# An antibody Fv against a DUF4440 protein, one trial at a time

The binder covered a surface of loops, strand segments and a little helix on a DUF4440 domain-containing protein from Caenorhabditis elegans. The binder was an antibody Fv, with a heavy chain (HC) and a light chain (LC). All structures and outcomes here were computed, and none was confirmed by experiment.

Target: MLVLRLFNTQKARLSQLPKASNEIVKDFISKLANAAGSRDKLSDCFTHDFQFFGCGYTVNKAPFVEKHLATPNPEPLIPKCSSFNGNDSKISFTASHQDGPRENIVDLVISREEKDSPWRLQSGKITNCP

Starting design: VH: EVQLQESGPSLVKPSQTLSLTCSVTGDSVTRKAQSWIRKFPGNKLEYMGYISKRGRTGYHPSLKSRISITRDTSKNQYYLQLNSVTTEDTATYYCARSDLVYWGQGTSVTVSS VL: DIVLTQSPATLSVTPGDSVSLSCRASQSILGKLHWYQQKSHESPRLLIKYASQSFSGIPSRFSGSGSGTDFTLSINSVETEDFGMYFCQQEDDRTVTFGGGTKLEIK

In silico complex, binder last:
């Protein structure tokens, strides 16, 4: 009994080791790509207060989601680097995105409300504006 | 400092292939995407396509079956090839950096028998 | 494809007049609209980027406004050097398209 209790406690701790931020980002990018063509799945990938900061413009969640739905065969986000923002509820990452002839470098933030909540995109900003 | 210059024939017969060269100075053709644009009689502009800094291409849908954009990084040049031309391809052809800030002076091409 | 419709097609004015040129997009382009001037026998010249940002070296009499689908280029007190073609251009649909142009000519 005692040995089984200690073993189960240790096994539970080991099975709960947090994923690295780059693994979480990779999984999120895949979830976002798989949501293409479904308004409900795509909308669920974003926080309610999502904003995207482009070159000379800002767009909120609803118009951003509609633009994504209207874009056939989207180019993938190619992640570069990522890190947690001081705790395990937010991750900042940089990615590249080919938008026709233009390569955008984008800083992105994903967040979750609690440990087992899904990750959602909270913000994006183009950093290589001309 | 960045300069683009188009070169090629000014007259091409129908059904032939139009071939143009863009020579770039002051920057590398691999630093940014490069584009071809044309202006028809009547002052209508058409973006024909681009070659990205990694060598990927994207073309206007109406031209996709007969256009090719290529480059030679050792010569710092990129090229337009437009197959099976008709008189409707008569235009001034421009090469430009894909942010459309730097343009060549343009070259007039007439398609006529 | 996103269609840009410019109006009017031709605008006849006297030097010193102030004018507005319209560009309308067939769907929202999120402010990704640029304005060009092209004079006879010249290459296009960037005037305004991202709807309202003046490009370097452009006279202050040129200004841009609008967002979404409706965009305007304003020229305050037209000068004789301003006559020529004006084009809007968008880059929001992974393609690049141009408006049909507005010819600004002397009355």

Numbering is sequential along each chain, not by an antibody scheme, and residues without HC or LC belong to the target. Each trial modified the parent, the best design up to that point.

## The Tyr57 patch and the loop around Pro101

Trial 1 put aspartate in place of LC Lys32, which lay against Tyr57, and valine in place of LC Tyr50, which touched Cys55 and Pro130 and hydrogen-bonded to Arg102. The pair was predicted to weaken binding. The complex could no longer be placed reliably, perhaps because both shorter side chains left target surface uncovered.

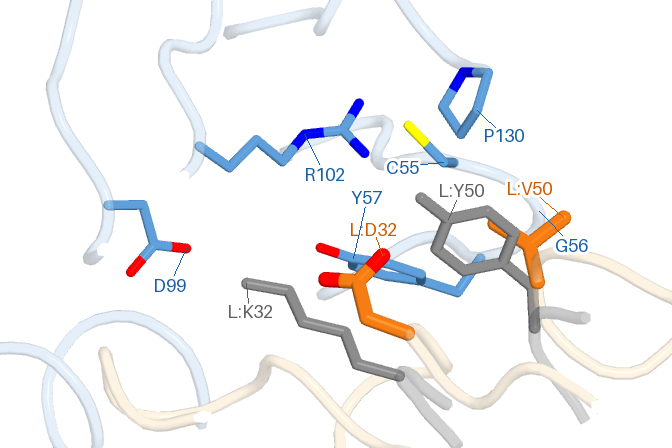
LC Asp32 and LC Val50 near Cys55, Tyr57, Arg102 and Pro130, with old side chains gray, new ones orange and target residues blue. These views use one predicted model apiece and draw its polar contacts as dashes; a bond that most other predictions lack is treated as absent in the text.

Trial 2 put asparagine in place of HC Lys53, a salt-bridge partner of Glu103, and isoleucine in place of LC Val96, which grazed Pro101. The forecast was for roughly unchanged binding, so the parent stayed. HC Asn53 hydrogen-bonded to Glu103 and LC Ile96 packed against Pro101, which may have offset the missing charge pair.

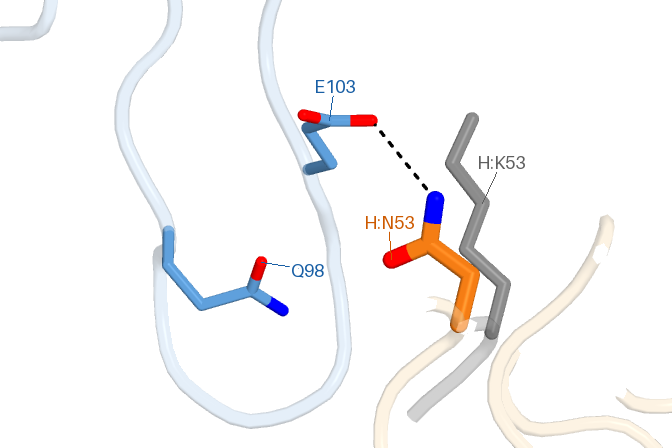
Asparagine in place of HC Lys53, beside Gln98 and Glu103.

Trial 3 put asparagine in place of HC Tyr50, which covered Gly100 and Pro101, proline in place of LC Lys32 beside Tyr57, and arginine in place of LC Asp92, which paired with Lys67. As modelled, the binder appeared to hold far less tightly. No trustworthy arrangement emerged. A lost ring, a constrained backbone and a positive charge facing Lys67 were all plausible causes.

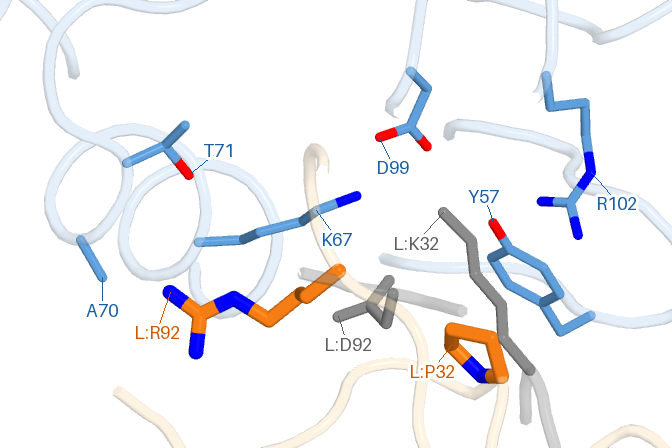
LC Arg92 and LC Pro32 near Tyr57, Lys67 and Arg102.

Trial 4 put phenylalanine in place of HC Tyr50, aspartate in place of HC Ser52 and asparagine in place of LC Lys49. The tyrosine and lysine had hydrogen-bonded to the backbones of Gly100 and Pro130, respectively, while the serine skimmed Gln98. The variant was predicted to be about as good a binder as the parent. Both bonds vanished and HC Asp52 stayed marginal, but HC Phe50 still covered Gly100 and Pro101, suggesting that the ring mattered more than its hydroxyl.

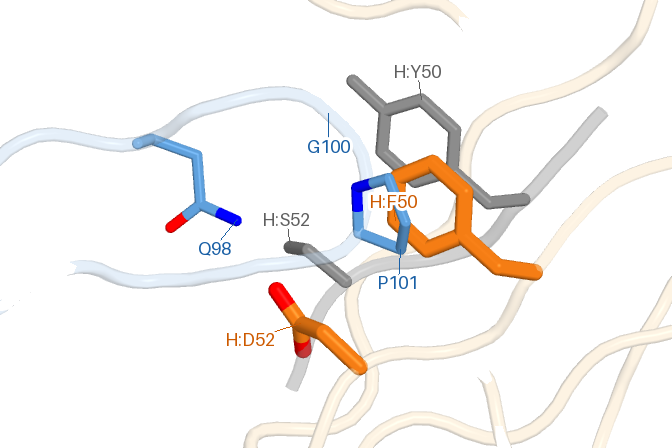
HC Phe50 and HC Asp52 beside Gln98, Gly100 and Pro101.

Trial 5 put tryptophan in place of both LC Lys32, next to Tyr57, and LC Glu91, which formed a salt bridge with Arg102. These replacements were computed to weaken binding greatly. The binder found no dependable position, possibly because two bulky rings crowded the site while removing an acid that suited Arg102.

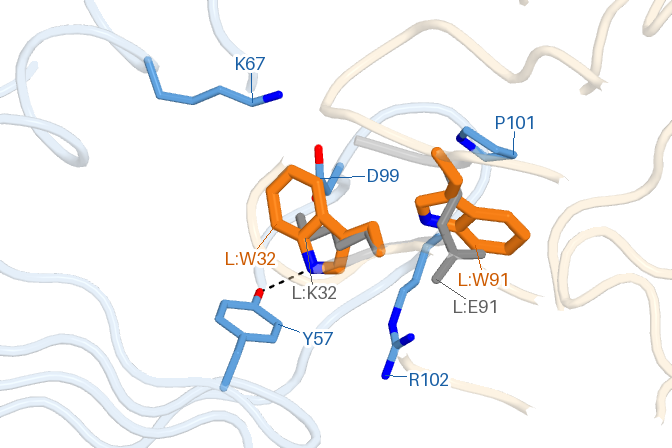
LC Trp32 and LC Trp91 near Tyr57, Pro101 and Arg102.

## The stretch from Lys67 to Asn73, and the Pro101 contact

Trial 6 put histidine in place of LC Ser28, which brushed Lys67, and leucine in place of LC Arg94, which touched Thr71 and Asp99 and hydrogen-bonded to the backbones of Pro72 and Asn73. The prediction was weaker binding. LC His28 made no lasting contact, and LC Leu94 retained only Asp99. Leucine's side chain cannot donate hydrogen bonds, and here nothing seemed to compensate.

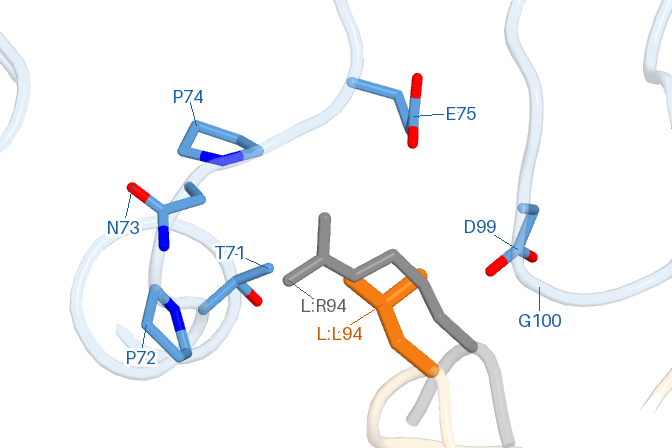
Leucine in place of LC Arg94, near Thr71, Pro72, Asn73 and Asp99.

Trial 7 put methionine in place of HC Ala33, which rested on Pro101, serine in place of LC Glu91, the partner of Arg102, and histidine in place of LC Arg94 at the Pro72 loop. The modelled binder appeared to hold less tightly. HC Met33 still met Pro101, but LC Ser91 lost Arg102 and LC His94 only grazed Thr71. Giving up both polar links probably contributed.

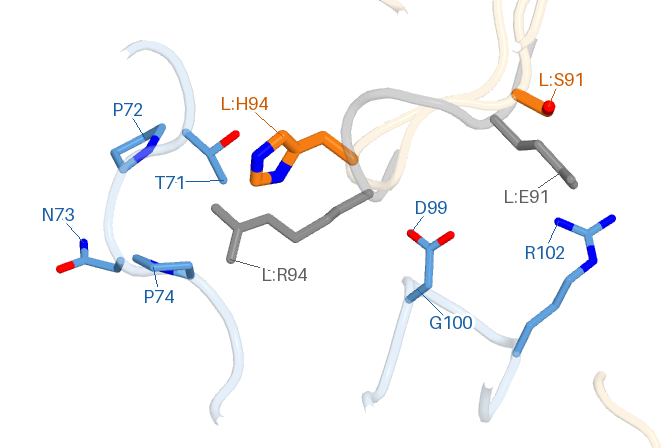
LC His94 and LC Ser91 near Thr71, Pro72, Asn73 and Arg102.

Trial 8 put leucine in place of HC Arg54, which skimmed Glu103, proline in place of HC Ser98, which lay against Pro101, and isoleucine in place of LC Arg94, again at the Pro72 loop. This was a worse predicted binder than the parent. HC Leu54 and LC Ile94 had no steady partners, and HC Pro98 scarcely reached Pro101, so the interface apparently lost contacts without compensation.

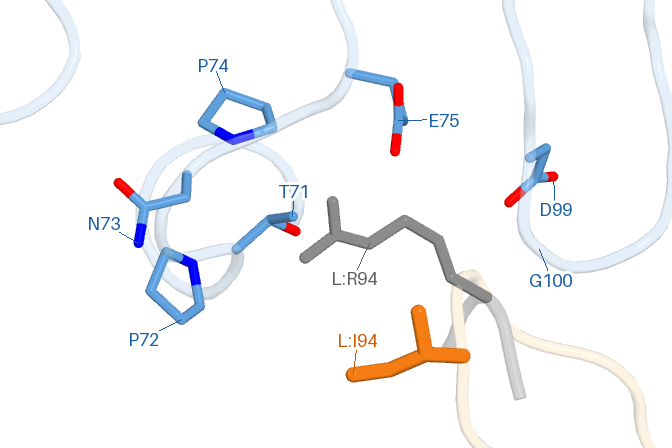
Isoleucine in place of LC Arg94, near Thr71, Pro72 and Asn73.

Trial 9 put lysine in place of HC Ala33, against Pro101, and arginine in place of LC Ser28, at the edge of Lys67. Together they were predicted to weaken binding sharply. The complex's arrangement became uncertain. Long positive side chains may have been unwelcome so near Arg102 and Lys67.

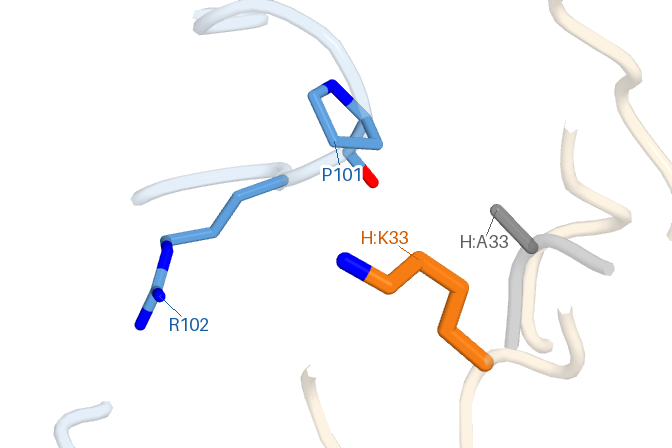
Lysine in place of HC Ala33, beside Pro101 and Arg102.

Trial 10 put tyrosine in place of LC Asp93, which brushed Lys67, and leucine in place of LC Arg94, the hydrogen-bond donor to Pro72 and Asn73. Binding was expected to stay about the same, and the parent was retained. LC Tyr93 packed against Lys67 and LC Leu94 against Pro72, while LC Leu30 also reached Lys67. Set beside trial 6, this suggested that added packing could make up for the arginine's bonds.

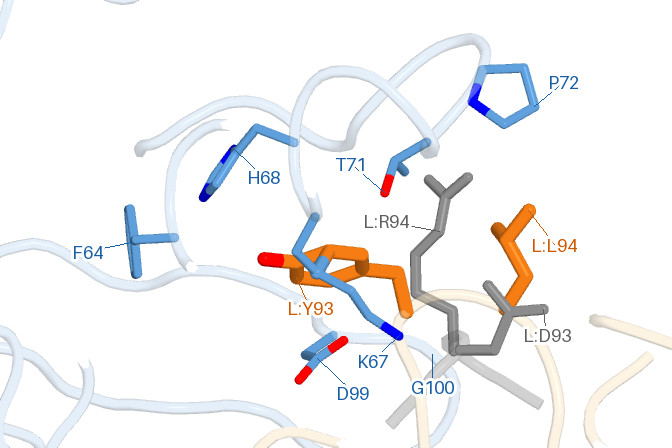
LC Tyr93 and LC Leu94 near Lys67, Thr71 and Pro72.

Trial 11 put methionine in place of HC Ala33, on Pro101, and leucine in place of LC Lys32, on Tyr57. The computed binder appeared to hold far less tightly. It had no reliable placement. Because HC Met33 had allowed one in trial 7, suspicion fell mainly on LC Leu32, though neither was tested alone.

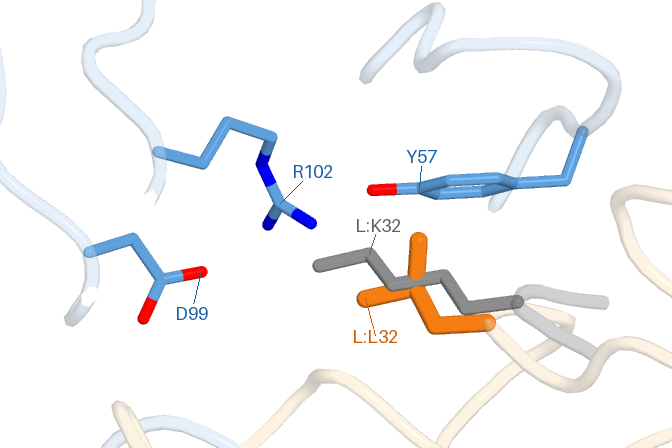
Leucine in place of LC Lys32, near Tyr57, Asp99 and Arg102.

Trial 12 put serine in place of HC Ala33 at Pro101, aspartate in place of LC Ser28 near Lys67, and threonine in place of LC Gln53, which skimmed Cys55 and Gly56. The variant was a better predicted binder than the parent, and all three replacements were carried forward. HC Ser33 hydrogen-bonded to the backbone of Pro101, while the other two made no steady contact. A small donor reaching an exposed carbonyl was a plausible explanation, but it was not isolated.

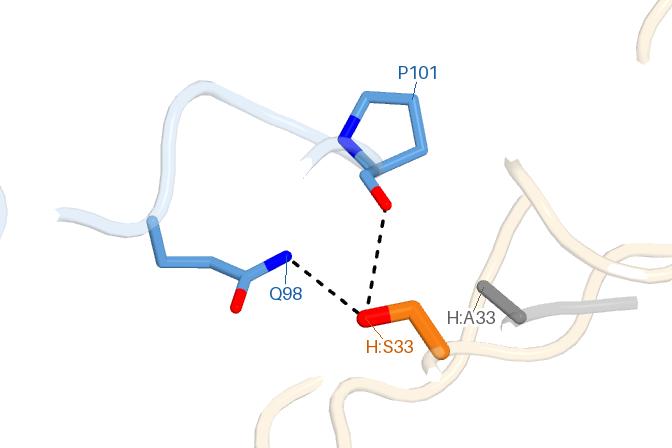
Serine in place of HC Ala33, beside Gln98 and Pro101.

## Glu75, Gln98 and Arg102

Trial 13 put asparagine in place of HC Ser52, which grazed Gln98, glycine in place of HC Ser98, which lay against Pro101, and alanine in place of LC Gly31, which had no steady partner. The set was predicted to strengthen binding greatly and became the parent. HC Asn52 hydrogen-bonded to Glu75 and packed against Gln98, HC Arg54 gained a salt bridge with Glu75, and LC Ala31 met Gly56. HC Gly98 hardly touched Pro101, and the backbone bonds from HC Tyr50 and LC Lys49 disappeared. The binder seemed to have settled differently, with the new hold on Glu75 probably helping to outweigh those losses.

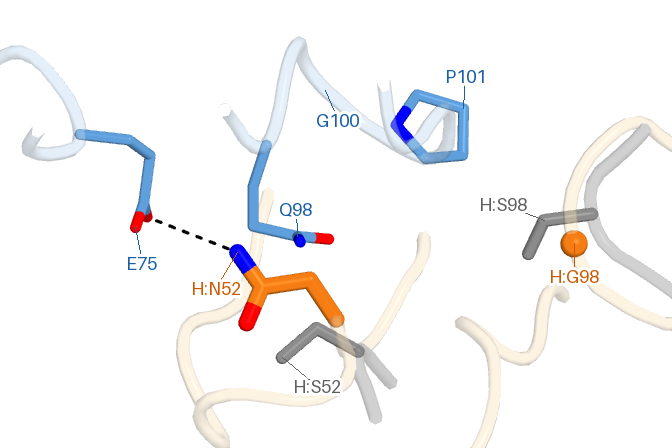
HC Asn52 and HC Gly98 near Glu75, Gln98 and Pro101.

Trial 14 put aspartate in place of LC Glu91, which by then only brushed Arg102, and leucine in place of LC Val96, which now rested on Pro101. The forecast was stronger binding, and both were kept. LC Asp91 restored the salt bridge, LC Leu96 stayed against Pro101, and the backbone of LC Asp92 gained a hydrogen bond to Lys67. The shorter acid may have suited the shifted interface, although the leucine could share the credit.

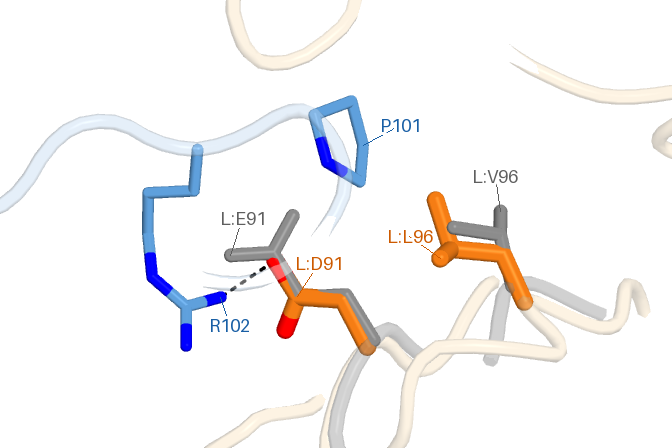
LC Asp91 and LC Leu96 beside Pro101 and Arg102.

Trial 15 put alanine in place of HC Ser33, bonded to Pro101, isoleucine in place of LC Leu30, against Tyr57, and serine in place of LC Asp91, paired with Arg102. As modelled, the binder appeared to hold about as tightly, so the parent stayed. The hydrogen bond and salt bridge were lost, but packing on Pro101 and Tyr57 persisted. HC Asp99 now paired with Arg102, perhaps standing in for the missing acid.

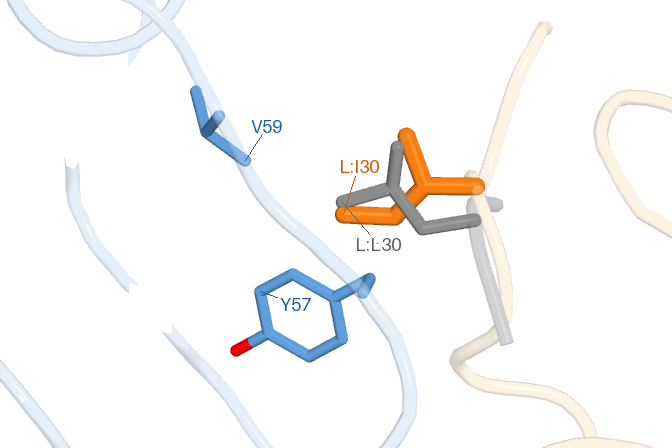
Isoleucine in place of LC Leu30, beside Tyr57 and Val59.

Trial 16 put threonine in place of HC Asn52, which engaged Glu75 and Gln98, serine in place of HC Gly98, barely at Pro101, and glycine in place of LC Ala31, against Gly56 and Tyr57. This was a far worse predicted binder than the parent. HC Ser98 regained Pro101 and HC Thr52 kept Gln98, but the links from HC positions 52 and 54 to Glu75 vanished, as did most packing at LC position 31. This near reversal of trial 13 supported that trio without separating its members.

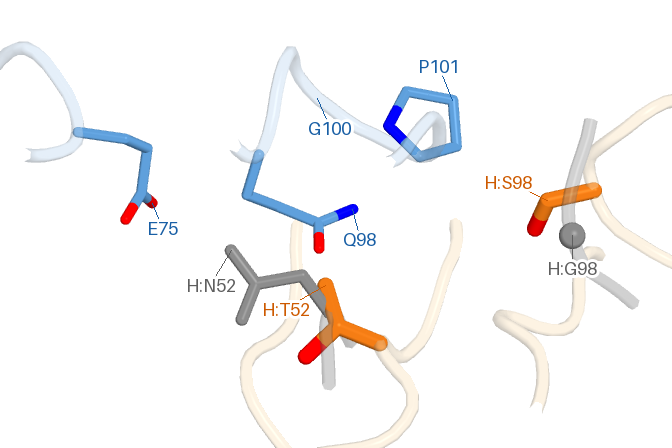
HC Thr52 and HC Ser98 near Glu75, Gln98 and Pro101.

## The whole interface

The best design came from trial 14 and was predicted to bind far better than the start, with a confidently modelled interface. It carried HC Ser33, Asn52 and Gly98, and LC Asp28, Ala31, Thr53, Asp91 and Leu96.

Final design: VH: EVQLQESGPSLVKPSQTLSLTCSVTGDSVTRKSQSWIRKFPGNKLEYMGYINKRGRTGYHPSLKSRISITRDTSKNQYYLQLNSVTTEDTATYYCARGDLVYWGQGTSVTVSS VL: DIVLTQSPATLSVTPGDSVSLSCRASQDILAKLHWYQQKSHESPRLLIKYASTSFSGIPSRFSGSGSGTDFTLSINSVETEDFGMYFCQQDDDRTLTFGGGTKLEIK

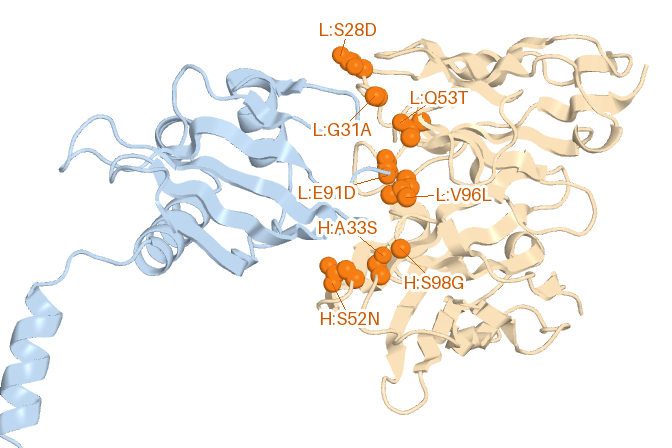
The final complex, with the target pale blue, the binder pale orange and side chains that differ from the start as orange spheres.

The predictions favored enclosing Pro101 with a small residue at HC 33, an aromatic ring at HC 50 and an aliphatic side chain at LC 96. They favored donors and positive charges facing the target's acids: HC Asn52, HC Arg54 and HC Arg56 at Glu75, and lysine or asparagine at HC 53 for Glu103. HC Gly98 and LC Ala31 were best kept together with HC Asn52.

The target's positive residues were best met by acids, with LC Asp92 at Lys67 and LC Asp91, or another acid within reach, at Arg102. LC Leu30, LC Ala31 and LC Lys32 covered Tyr57, while LC Tyr50 covered Cys55 and Pro130. LC Arg94 was preferred for the Pro72 and Asn73 backbone unless neighboring packing compensated.

The predictions argued against long positive side chains at HC 33, LC 28 or LC 92, and against bulk at LC 91, though these were only tried in combinations. They also argued against replacing LC Lys32. Its nearness to Lys67 and Arg102 looked unfavorable, yet every variant without it lost a reliable placement, for reasons the contacts did not fully explain.